Biochemist: The target is a DUF6566 domain-containing protein from Burkholderiaceae: MKTIRYRGYDIQPDCPYFDDIRRWGVRCLIRRSGHDGPQPEPATSQEFFGTEQEAIAAGIECARAMIDGHLDRGTGALVNLERF

The starting antibody Fv, numbered sequentially along each chain, is: VH: QVQLVQSGAEVKKPGSSVKVSCKASGGLLDMLRIGWVRQAPGQGLEWVGSVLLKDGTANYARKFQGRVTITADKSSNIAYMELTSLRFEDTAVYYCARIFSVRYRSRPGVPSEFMNVWGQGTTVTVSS VL: QSALTQPPSASGSPGQSVTISCTGTYNDPGLMDYVSWYQQHAGKVPKLMIFEVRERPSGVPDRFSGSKSGNTASLTVSGLQAEDEADYYCSSFDNSLGVNVFGGGTKLTVL

Backbone model:
Amino acid sequence: MKTIRYRGYDIQPDCPYFDDIRRWGVRCLIRRSGHDGPQPEPATSQEFFGTEQEAIAAGIECARAMIDGHLDRGTGALVNLERF
Amino acid sequence: QVQLVQSGAEVKKPGSSVKVSCKASGGLLDMLRIGWVRQAPGQGLEWVGSVLLKDGTANYARKFQGRVTITADKSSNIAYMELTSLRFEDTAVYYCARIFSVRYRSRPGVPSEFMNVWGQGTTVTVSS
Amino acid sequence: QSALTQPPSASGSPGQSVTISCTGTYNDPGLMDYVSWYQQHAGKVPKLMIFEVRERPSGVPDRFSGSKSGNTASLTVSGLQAEDEADYYCSSFDNSLGVNVFGGGTKLTVL
Repeated sequence: MKTIRYRGYDIQPDCPYFDDIRRWGVRCLIRRSGHDGPQPEPATSQEFFGTEQEAIAAGIECARAMIDGHLDRGTGALVNLERF
Repeated sequence: QVQLVQSGAEVKKPGSSVKVSCKASGGLLDMLRIGWVRQAPGQGLEWVGSVLLKDGTANYARKFQGRVTITADKSSNIAYMELTSLRFEDTAVYYCARIFSVRYRSRPGVPSEFMNVWGQGTTVTVSS
Repeated sequence: QSALTQPPSASGSPGQSVTISCTGTYNDPGLMDYVSWYQQHAGKVPKLMIFEVRERPSGVPDRFSGSKSGNTASLTVSGLQAEDEADYYCSSFDNSLGVNVFGGGTKLTVL
């Protein structure tokens, strides 16, 4: 999957497929750009989609919102990536 | 594949409370949403509410608002449903189920929601 | 008062087809967009048979099919077998209430 760079973070789509119902879950992995730091932080949603591309787009939106919350408001789990 | 295992049967008096658990295991658990459905003897299926295990966000059917609390423990992957001020008509089997909520960008509107994995059910009997 | 109305019973002989209806109540936009169907044998847990009007989960035989016309969804069971005798529930997401709802159920009898 293509990695997206956003505000100093790398967003890697990692959407799981649920083959019994043929639907995609929403998940991206977030890392600080250019760092080999701790494990990435997941961005997830409760929504599922009929195509991988819809799930990836939703995952990127979710990840961007999580990064914005961290940088603009100091909220969320991305503080775990700042340990260096 | 996700599996759901519920707590055992309960016998309660009118006016008391019951708390039923639903433990999720197997499969991908990090986007898990659990619904609660009840069925009184000889009756149909009735929606109670749901919870997202990730953050504990819950919602409730209007009939149960004020008497039900649905919670989640993310560290153990257990959802809970607590029903208070029990009445004889609350006698039922209470099921938990994994909810999928599917959306389509090409067809904006309400989501498709359905439950593909169900717990075994917990019988709650309210009697004096 | 249920948002989804089903007949209380249906019946057929082995090998025949039976259709069970599920009709949405009025003025609920989107209520009938995506309907699912559940089978429940006596004393057993419900099983998902159809989702999103016509889709079958893996393991559900193709003699179970779903359709929709107007404000009514239908479950059709073809090649009726004795083990199809069960209760059948339709379900959808009621956007006006923000929750899922079930029809009252249909008891299918195999004669």

Structural biologist: All the structures and binding effects we discuss are computed predictions, not experimental measurements.

Biochemist: What does heavy-chain Leu28→Phe do?

Structural biologist: Predicted binding is essentially unchanged, so the starting design remains the parent. This CDR-H1 leucine rests against target Pro16 and Phe18. Phenylalanine keeps those contacts and also reaches target Arg27, with no evident benefit.

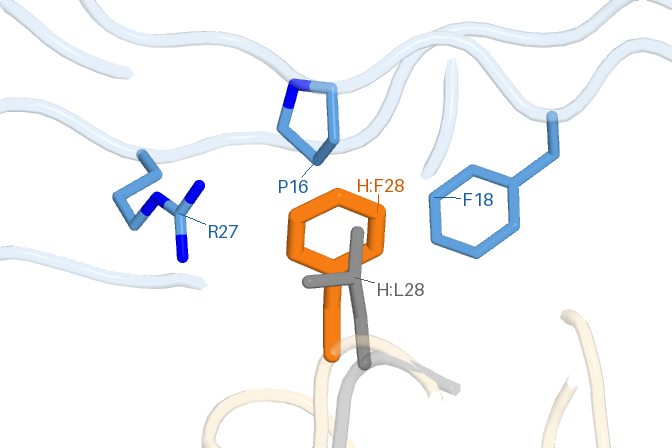
Heavy-chain Leu28→Phe beside target Pro16, Phe18 and Arg27, with the old side chain gray, the new one orange and target residues blue. In every panel, a dashed line is a polar contact in that particular model; the discussion ignores those that don't recur across predictions.

Biochemist: And light-chain Phe51→Glu?

Structural biologist: That mutant scores below the parent. The framework phenylalanine covers target Ile21, whereas glutamate forms a salt bridge with target Arg23. Light-chain Ser58 also loses its hold on target Asp20. The new charge pair apparently cannot repay those losses.

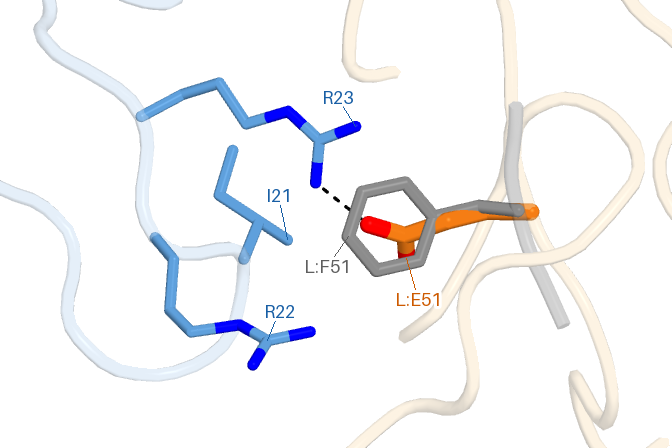
Light-chain Phe51→Glu with target Ile21, Arg22 and Arg23.

Biochemist: What about heavy-chain Leu28→Val together with Phe114→Tyr?

Structural biologist: Predicted binding is reduced. Valine still meets target Pro16 and Phe18, and the CDR-H3 tyrosine still meets target Ile21, but heavy-chain Arg103 slips off target Phe49. Either the shorter side chain or the added hydroxyl could be responsible.

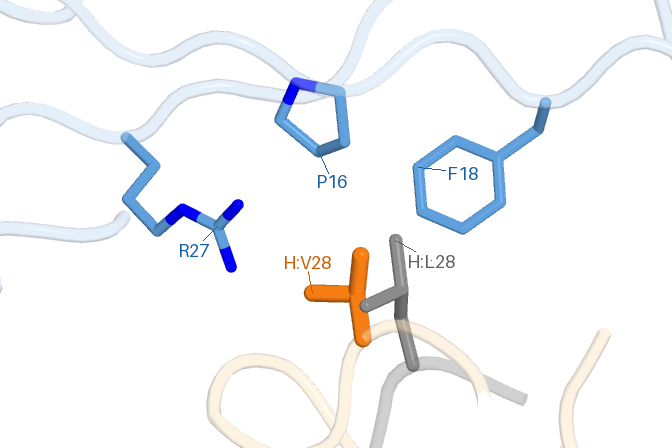
Heavy-chain Leu28→Val with target Pro16, Phe18 and Arg27.

Biochemist: How does heavy-chain Leu28→Ile fare with Phe100→Leu?

Structural biologist: It is a poorer predicted binder. Isoleucine preserves the contacts with target Pro16 and Phe18. In CDR-H3, heavy-chain Phe100 spans target Phe18, Ile21 and Phe48, and leucine no longer reaches Phe18. That hydrophobic patch may need the broader ring, though the edits aren't separated.

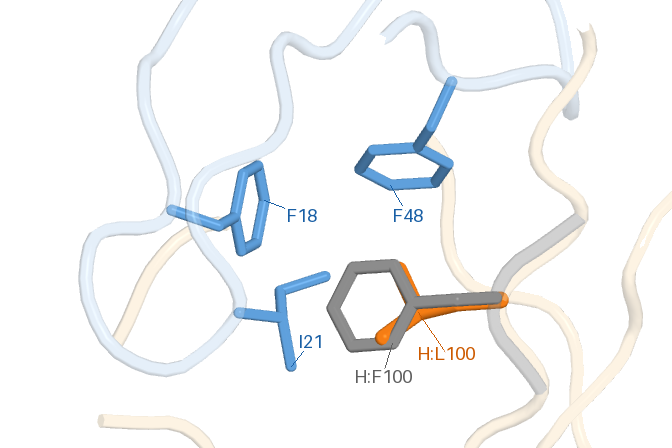
Heavy-chain Phe100→Leu with target Phe18, Ile21 and Phe48.

Biochemist: What happens with light-chain Phe51→Asn?

Structural biologist: Predicted binding is greatly reduced. The ring that lies against target Ile21 gives way to a small polar amide, plausibly a poor partner for a hydrophobic side chain. The mutant can't be placed reliably on the target, so its contacts are unknown.

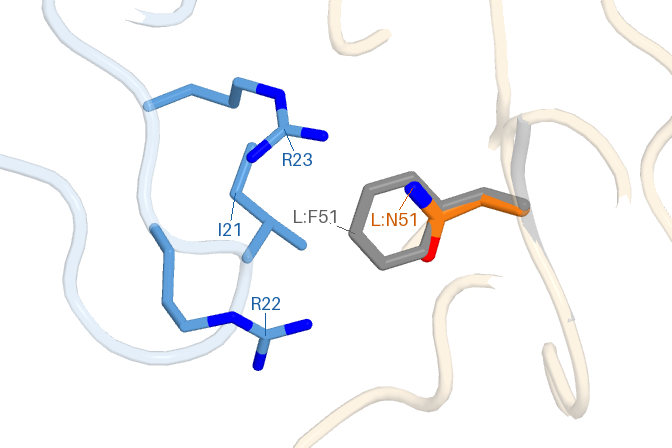
Light-chain Phe51→Asn, laid onto the parent's pose, with target Ile21, Arg22 and Arg23.

Biochemist: And heavy-chain Ser101→Asp plus Tyr104→Lys, both in CDR-H3?

Structural biologist: Predicted binding is improved, and this mutant becomes the parent. Aspartate keeps serine's main-chain hydrogen bond with the backbone of target Phe48. Lysine gives up tyrosine's hydrogen bond to target Arg23 and only grazes target Phe49 and Glu54, while heavy-chain Arg105 gains contact with target Ala57. A positive charge may suit that acidic helix, but neither edit can be credited alone.

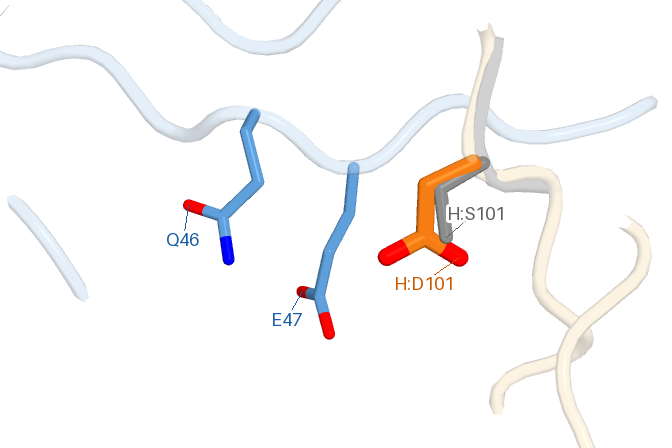
Heavy-chain Ser101→Asp with target Gln46 and Glu47.

Biochemist: From that parent, what do heavy-chain Lys104→Arg and Arg105→Pro do?

Structural biologist: They are expected to reduce affinity. Heavy-chain Arg105 lies along target Phe49, Glu54 and Ala57, hydrogen-bonds to Glu54 through its backbone, and pairs with target Glu61. Neither new residue holds a steady contact, and heavy-chain Arg103 loses its salt bridge to target Glu47.

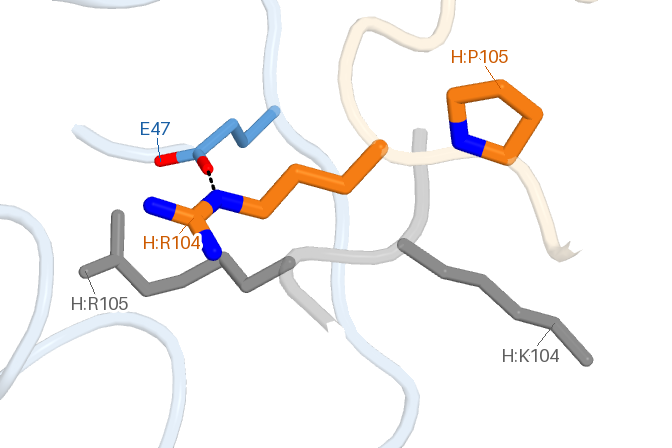
Heavy-chain Lys104→Arg and Arg105→Pro near target Glu47, with the parent laid onto the new pose.

Biochemist: What about heavy-chain Lys54→Arg with Lys104→Tyr?

Structural biologist: The pair scores below the parent. In CDR-H2, arginine keeps lysine's hydrogen bond to the backbone of target Thr44 and also bonds to its side chain. The restored tyrosine regains target Arg23, but heavy-chain Arg105 leaves target Ala57. This fits a preference for heavy-chain Lys104 without proving it.

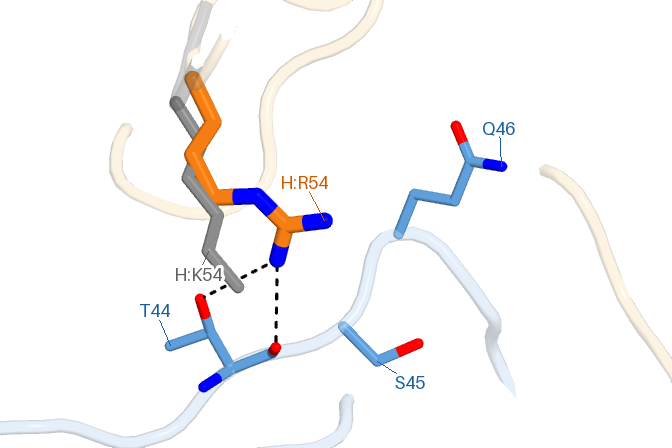
Heavy-chain Lys54→Arg with target Thr44, Ser45 and Gln46.

Biochemist: And heavy-chain Arg105→Pro by itself?

Structural biologist: Predicted binding is reduced. Arginine's contacts with the target helix vanish, and heavy-chain Asp101 loses its backbone bond to target Phe48. Proline has neither a positive charge for target Glu61 nor a backbone NH for target Glu54, which probably explains much of the cost.

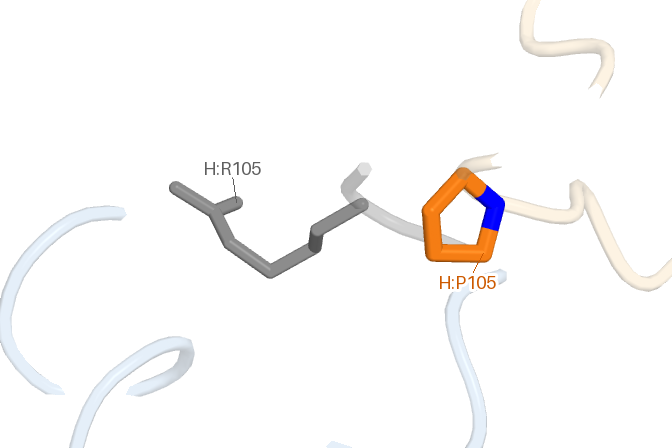
Heavy-chain Arg105→Pro, with the parent laid onto the new pose and no target residue close enough to draw.

Biochemist: What does light-chain Tyr34→Phe do?

Structural biologist: It gives a poorer predicted binder. Neither ring at this CDR-L1 position steadily touches the target, so direct contacts don't explain it. Elsewhere, light-chain Phe51 gains target Arg23, while heavy-chain Arg103 and Arg105 lose target Phe49 and Ala57, respectively, suggesting an indirect effect.

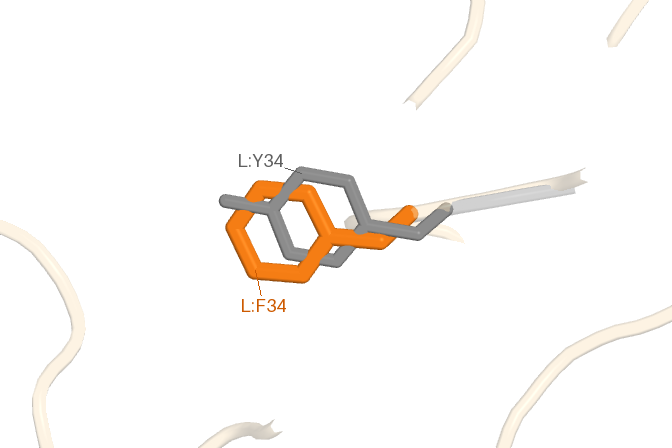
Light-chain Tyr34→Phe, with no target residue close enough to draw.

Biochemist: How about heavy-chain Ser106→Gln with light-chain Ser58→Asp?

Structural biologist: That combination is expected to reduce affinity. Glutamine loses serine's faint contact with target Glu54. In CDR-L2, aspartate keeps target Asp20 but trades a hydrogen bond to the backbone of target Asp19 for a salt bridge with target Arg22. Heavy-chain bonds to the backbone of target Thr44 and Phe48 also disappear, perhaps outweighing the gain.

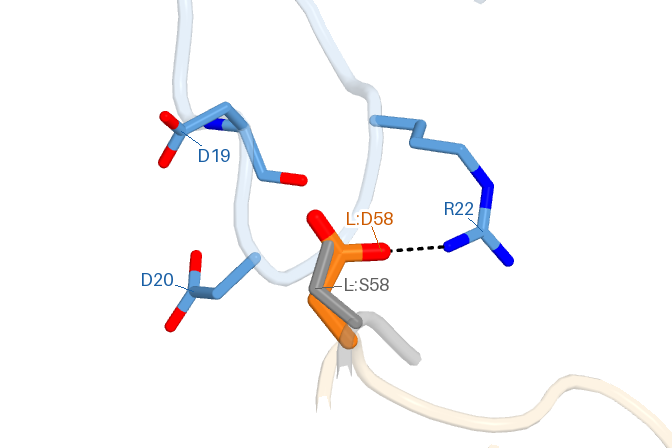
Light-chain Ser58→Asp with target Asp19, Asp20 and Arg22.

Biochemist: And light-chain Phe51→Trp?

Structural biologist: It scores below the parent. Tryptophan keeps target Ile21 and extends to target Arg23, but light-chain Ser58 no longer nestles against target Asp20, and heavy-chain Arg105 loses its backbone bond to target Glu54. The bulkier ring may nudge the interface out of place.

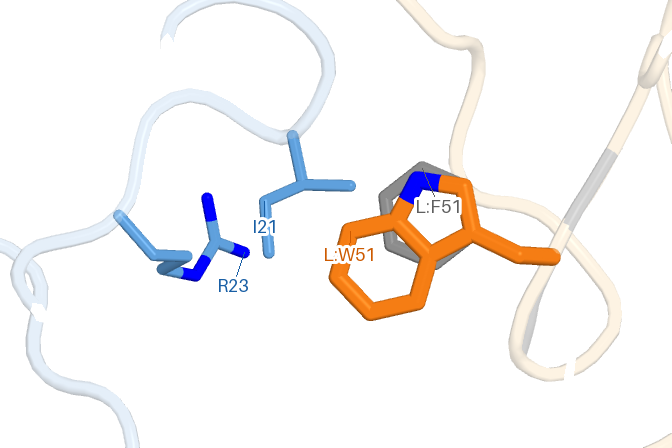
Light-chain Phe51→Trp beside target Ile21 and Arg23, with the parent laid onto the new pose.

Biochemist: What comes of heavy-chain Arg105→Lys with light-chain Glu55→Val?

Structural biologist: Predicted binding is reduced. Lysine retains the charge yet holds none of arginine's contacts, so reach or the guanidinium group may matter. In CDR-L2, the salt bridge to target Arg22 goes, and valine merely brushes target Arg22 and Arg23. Either loss could account for the result.

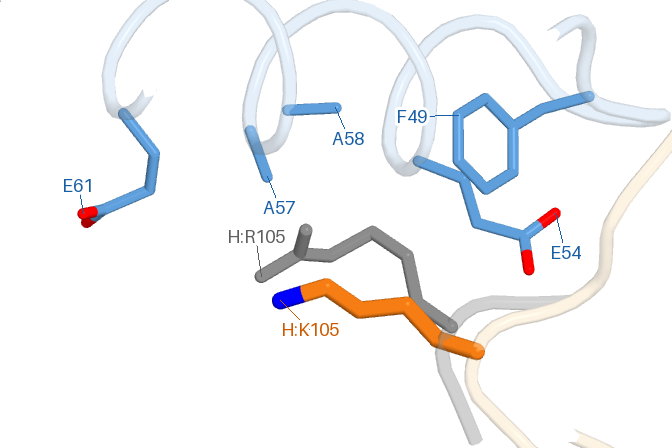
Heavy-chain Arg105→Lys with target Phe49, Glu54, Ala57, Ala58 and Glu61.

Biochemist: And heavy-chain Lys54→Glu with light-chain Arg56→Lys?

Structural biologist: This mutant is a poorer predicted binder. Glutamate exchanges the bond to the backbone of target Thr44 for side-chain bonds to target Thr44 and Gln46. The light-chain lysine preserves the main-chain bond to target Arg22. Heavy-chain Met31 loses its packing against target Phe48, as does light-chain Ser58 against target Asp20, which may contribute.

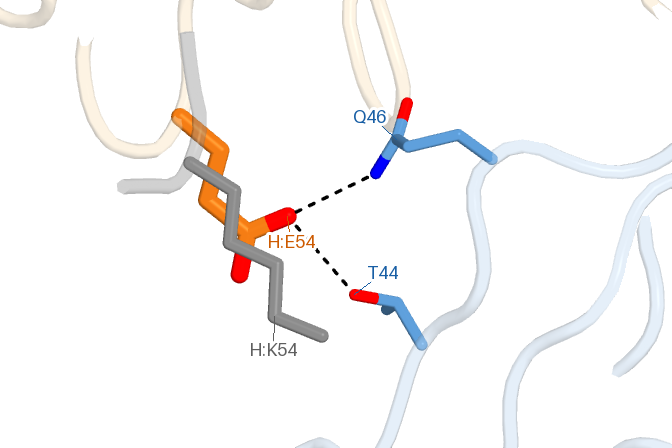
Heavy-chain Lys54→Glu with target Thr44 and Gln46.

Biochemist: What about heavy-chain Met31→Leu?

Structural biologist: It is expected to enhance affinity and is carried into the parent. This CDR-H1 methionine touches target Pro16, Phe18, Gly25, Arg27 and Phe48. Leucine lets go of target Phe18 and Arg27 and adds target Thr44, while heavy-chain Arg98 picks up Phe18. The branched, less flexible side chain may fit this largely nonpolar surface more snugly.

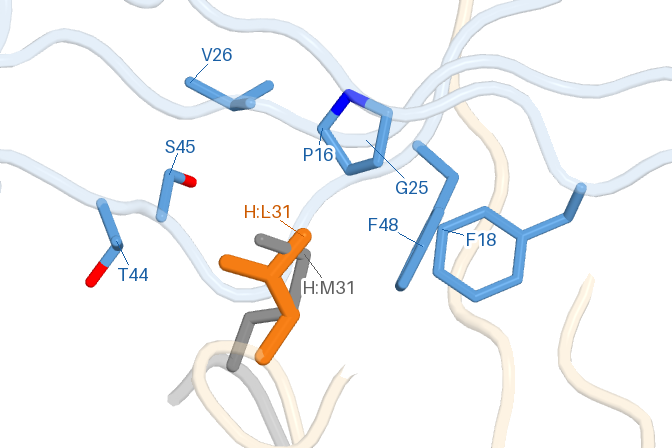
Heavy-chain Met31→Leu with target residues including Pro16, Phe18, Gly25, Thr44 and Phe48.

Biochemist: How does heavy-chain Asn116→Asp fare with light-chain Glu52→Gln?

Structural biologist: It scores above the parent, and both edits are kept. The CDR-H3 aspartate loses asparagine's hydrogen bond to target Asp20 and has no steady target partner. In CDR-L2, glutamine replaces a salt bridge to target Arg23 with a hydrogen bond, and light-chain Glu55 now pairs with both target Arg22 and Arg23. That rearrangement may help, but the contacts don't clearly explain the gain or assign it to either edit.

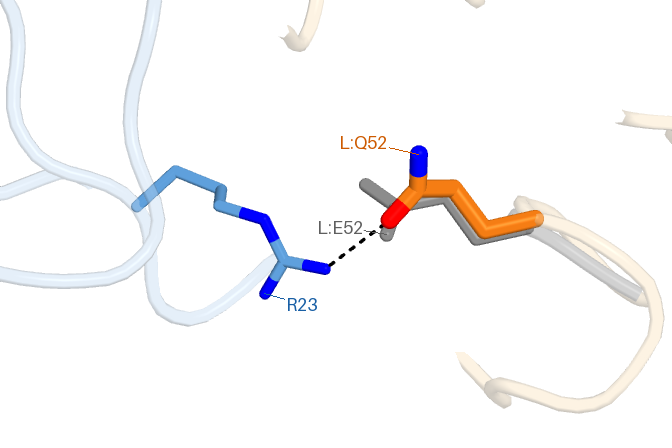
Light-chain Glu52→Gln with target Arg23.

Biochemist: And heavy-chain Leu28→Asn with Arg105→Pro?

Structural biologist: Predicted binding is sharply reduced. Asparagine touches target Pro16 where leucine touches target Phe18, and proline keeps only target Phe49, abandoning the helix. Heavy-chain Arg103 loses its backbone bond to target Phe48. Heavy-chain Arg98 gains a salt bridge with target Asp20, but heavy-chain Asp116 also sits close to that carboxylate, probably repelling it.

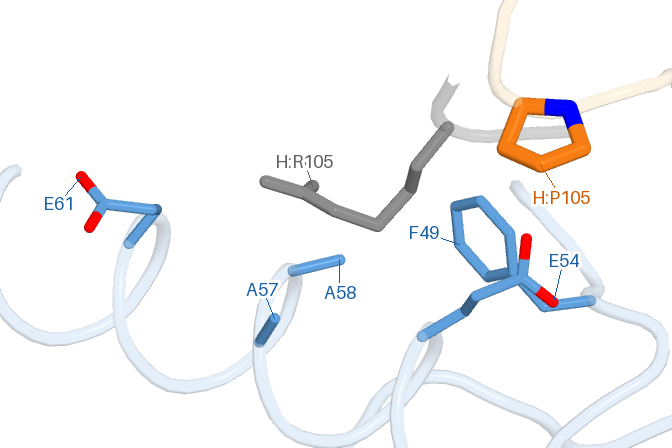
Heavy-chain Arg105→Pro with target Phe49, Glu54, Ala57, Ala58 and Glu61.

Biochemist: Which design is best overall?

Structural biologist: The one carrying heavy-chain Met31→Leu, Ser101→Asp, Tyr104→Lys and Asn116→Asp, with light-chain Glu52→Gln. It is a far better predicted binder than the starting design, and its interface is modelled with confidence.

Its sequence is: VH: QVQLVQSGAEVKKPGSSVKVSCKASGGLLDLLRIGWVRQAPGQGLEWVGSVLLKDGTANYARKFQGRVTITADKSSNIAYMELTSLRFEDTAVYYCARIFDVRKRSRPGVPSEFMDVWGQGTTVTVSS VL: QSALTQPPSASGSPGQSVTISCTGTYNDPGLMDYVSWYQQHAGKVPKLMIFQVRERPSGVPDRFSGSKSGNTASLTVSGLQAEDEADYYCSSFDNSLGVNVFGGGTKLTVL

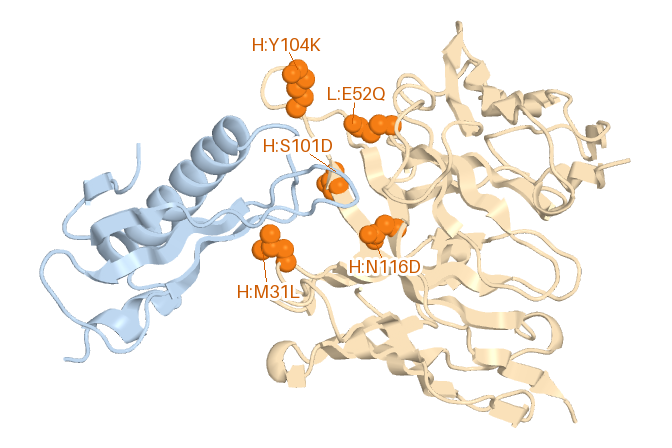
The whole final complex, with the target pale blue, the binder pale orange and side chains that differ from the start as orange spheres.

Biochemist: So what does this target want from a binder?

Structural biologist: The predictions favor hydrophobic cover for target Pro16, Phe18, Ile21 and Phe48, supplied by heavy-chain Leu28, Leu31, Phe100 and Phe114 and light-chain Phe51. Leucine beats methionine at heavy-chain position 31, and phenylalanine is tolerated at 28. At light-chain position 51, phenylalanine beats the charged, polar and larger alternatives tried.

They also favor a CDR-H3 whose backbone pairs with target Phe48 through heavy-chain Asp101 and Arg103, with heavy-chain Arg103 and Arg105 meeting target Glu47 and Glu61. Around that core, heavy-chain Asp30 and Lys54 engage target Arg27 and Thr44, light-chain Gln52 and Glu55 offer polar and acidic partners to the target's Arg22–Arg23 stretch, and light-chain Ser58 holds target Asp20. Heavy-chain Asp101 with Lys104, and heavy-chain Asp116 with light-chain Gln52, are supported only as pairs.

The predictions argue against proline at heavy-chain position 105, against removing the hydroxyl of light-chain Tyr34, and against adding a salt bridge or extra bulk at the expense of existing packing and backbone hydrogen bonds.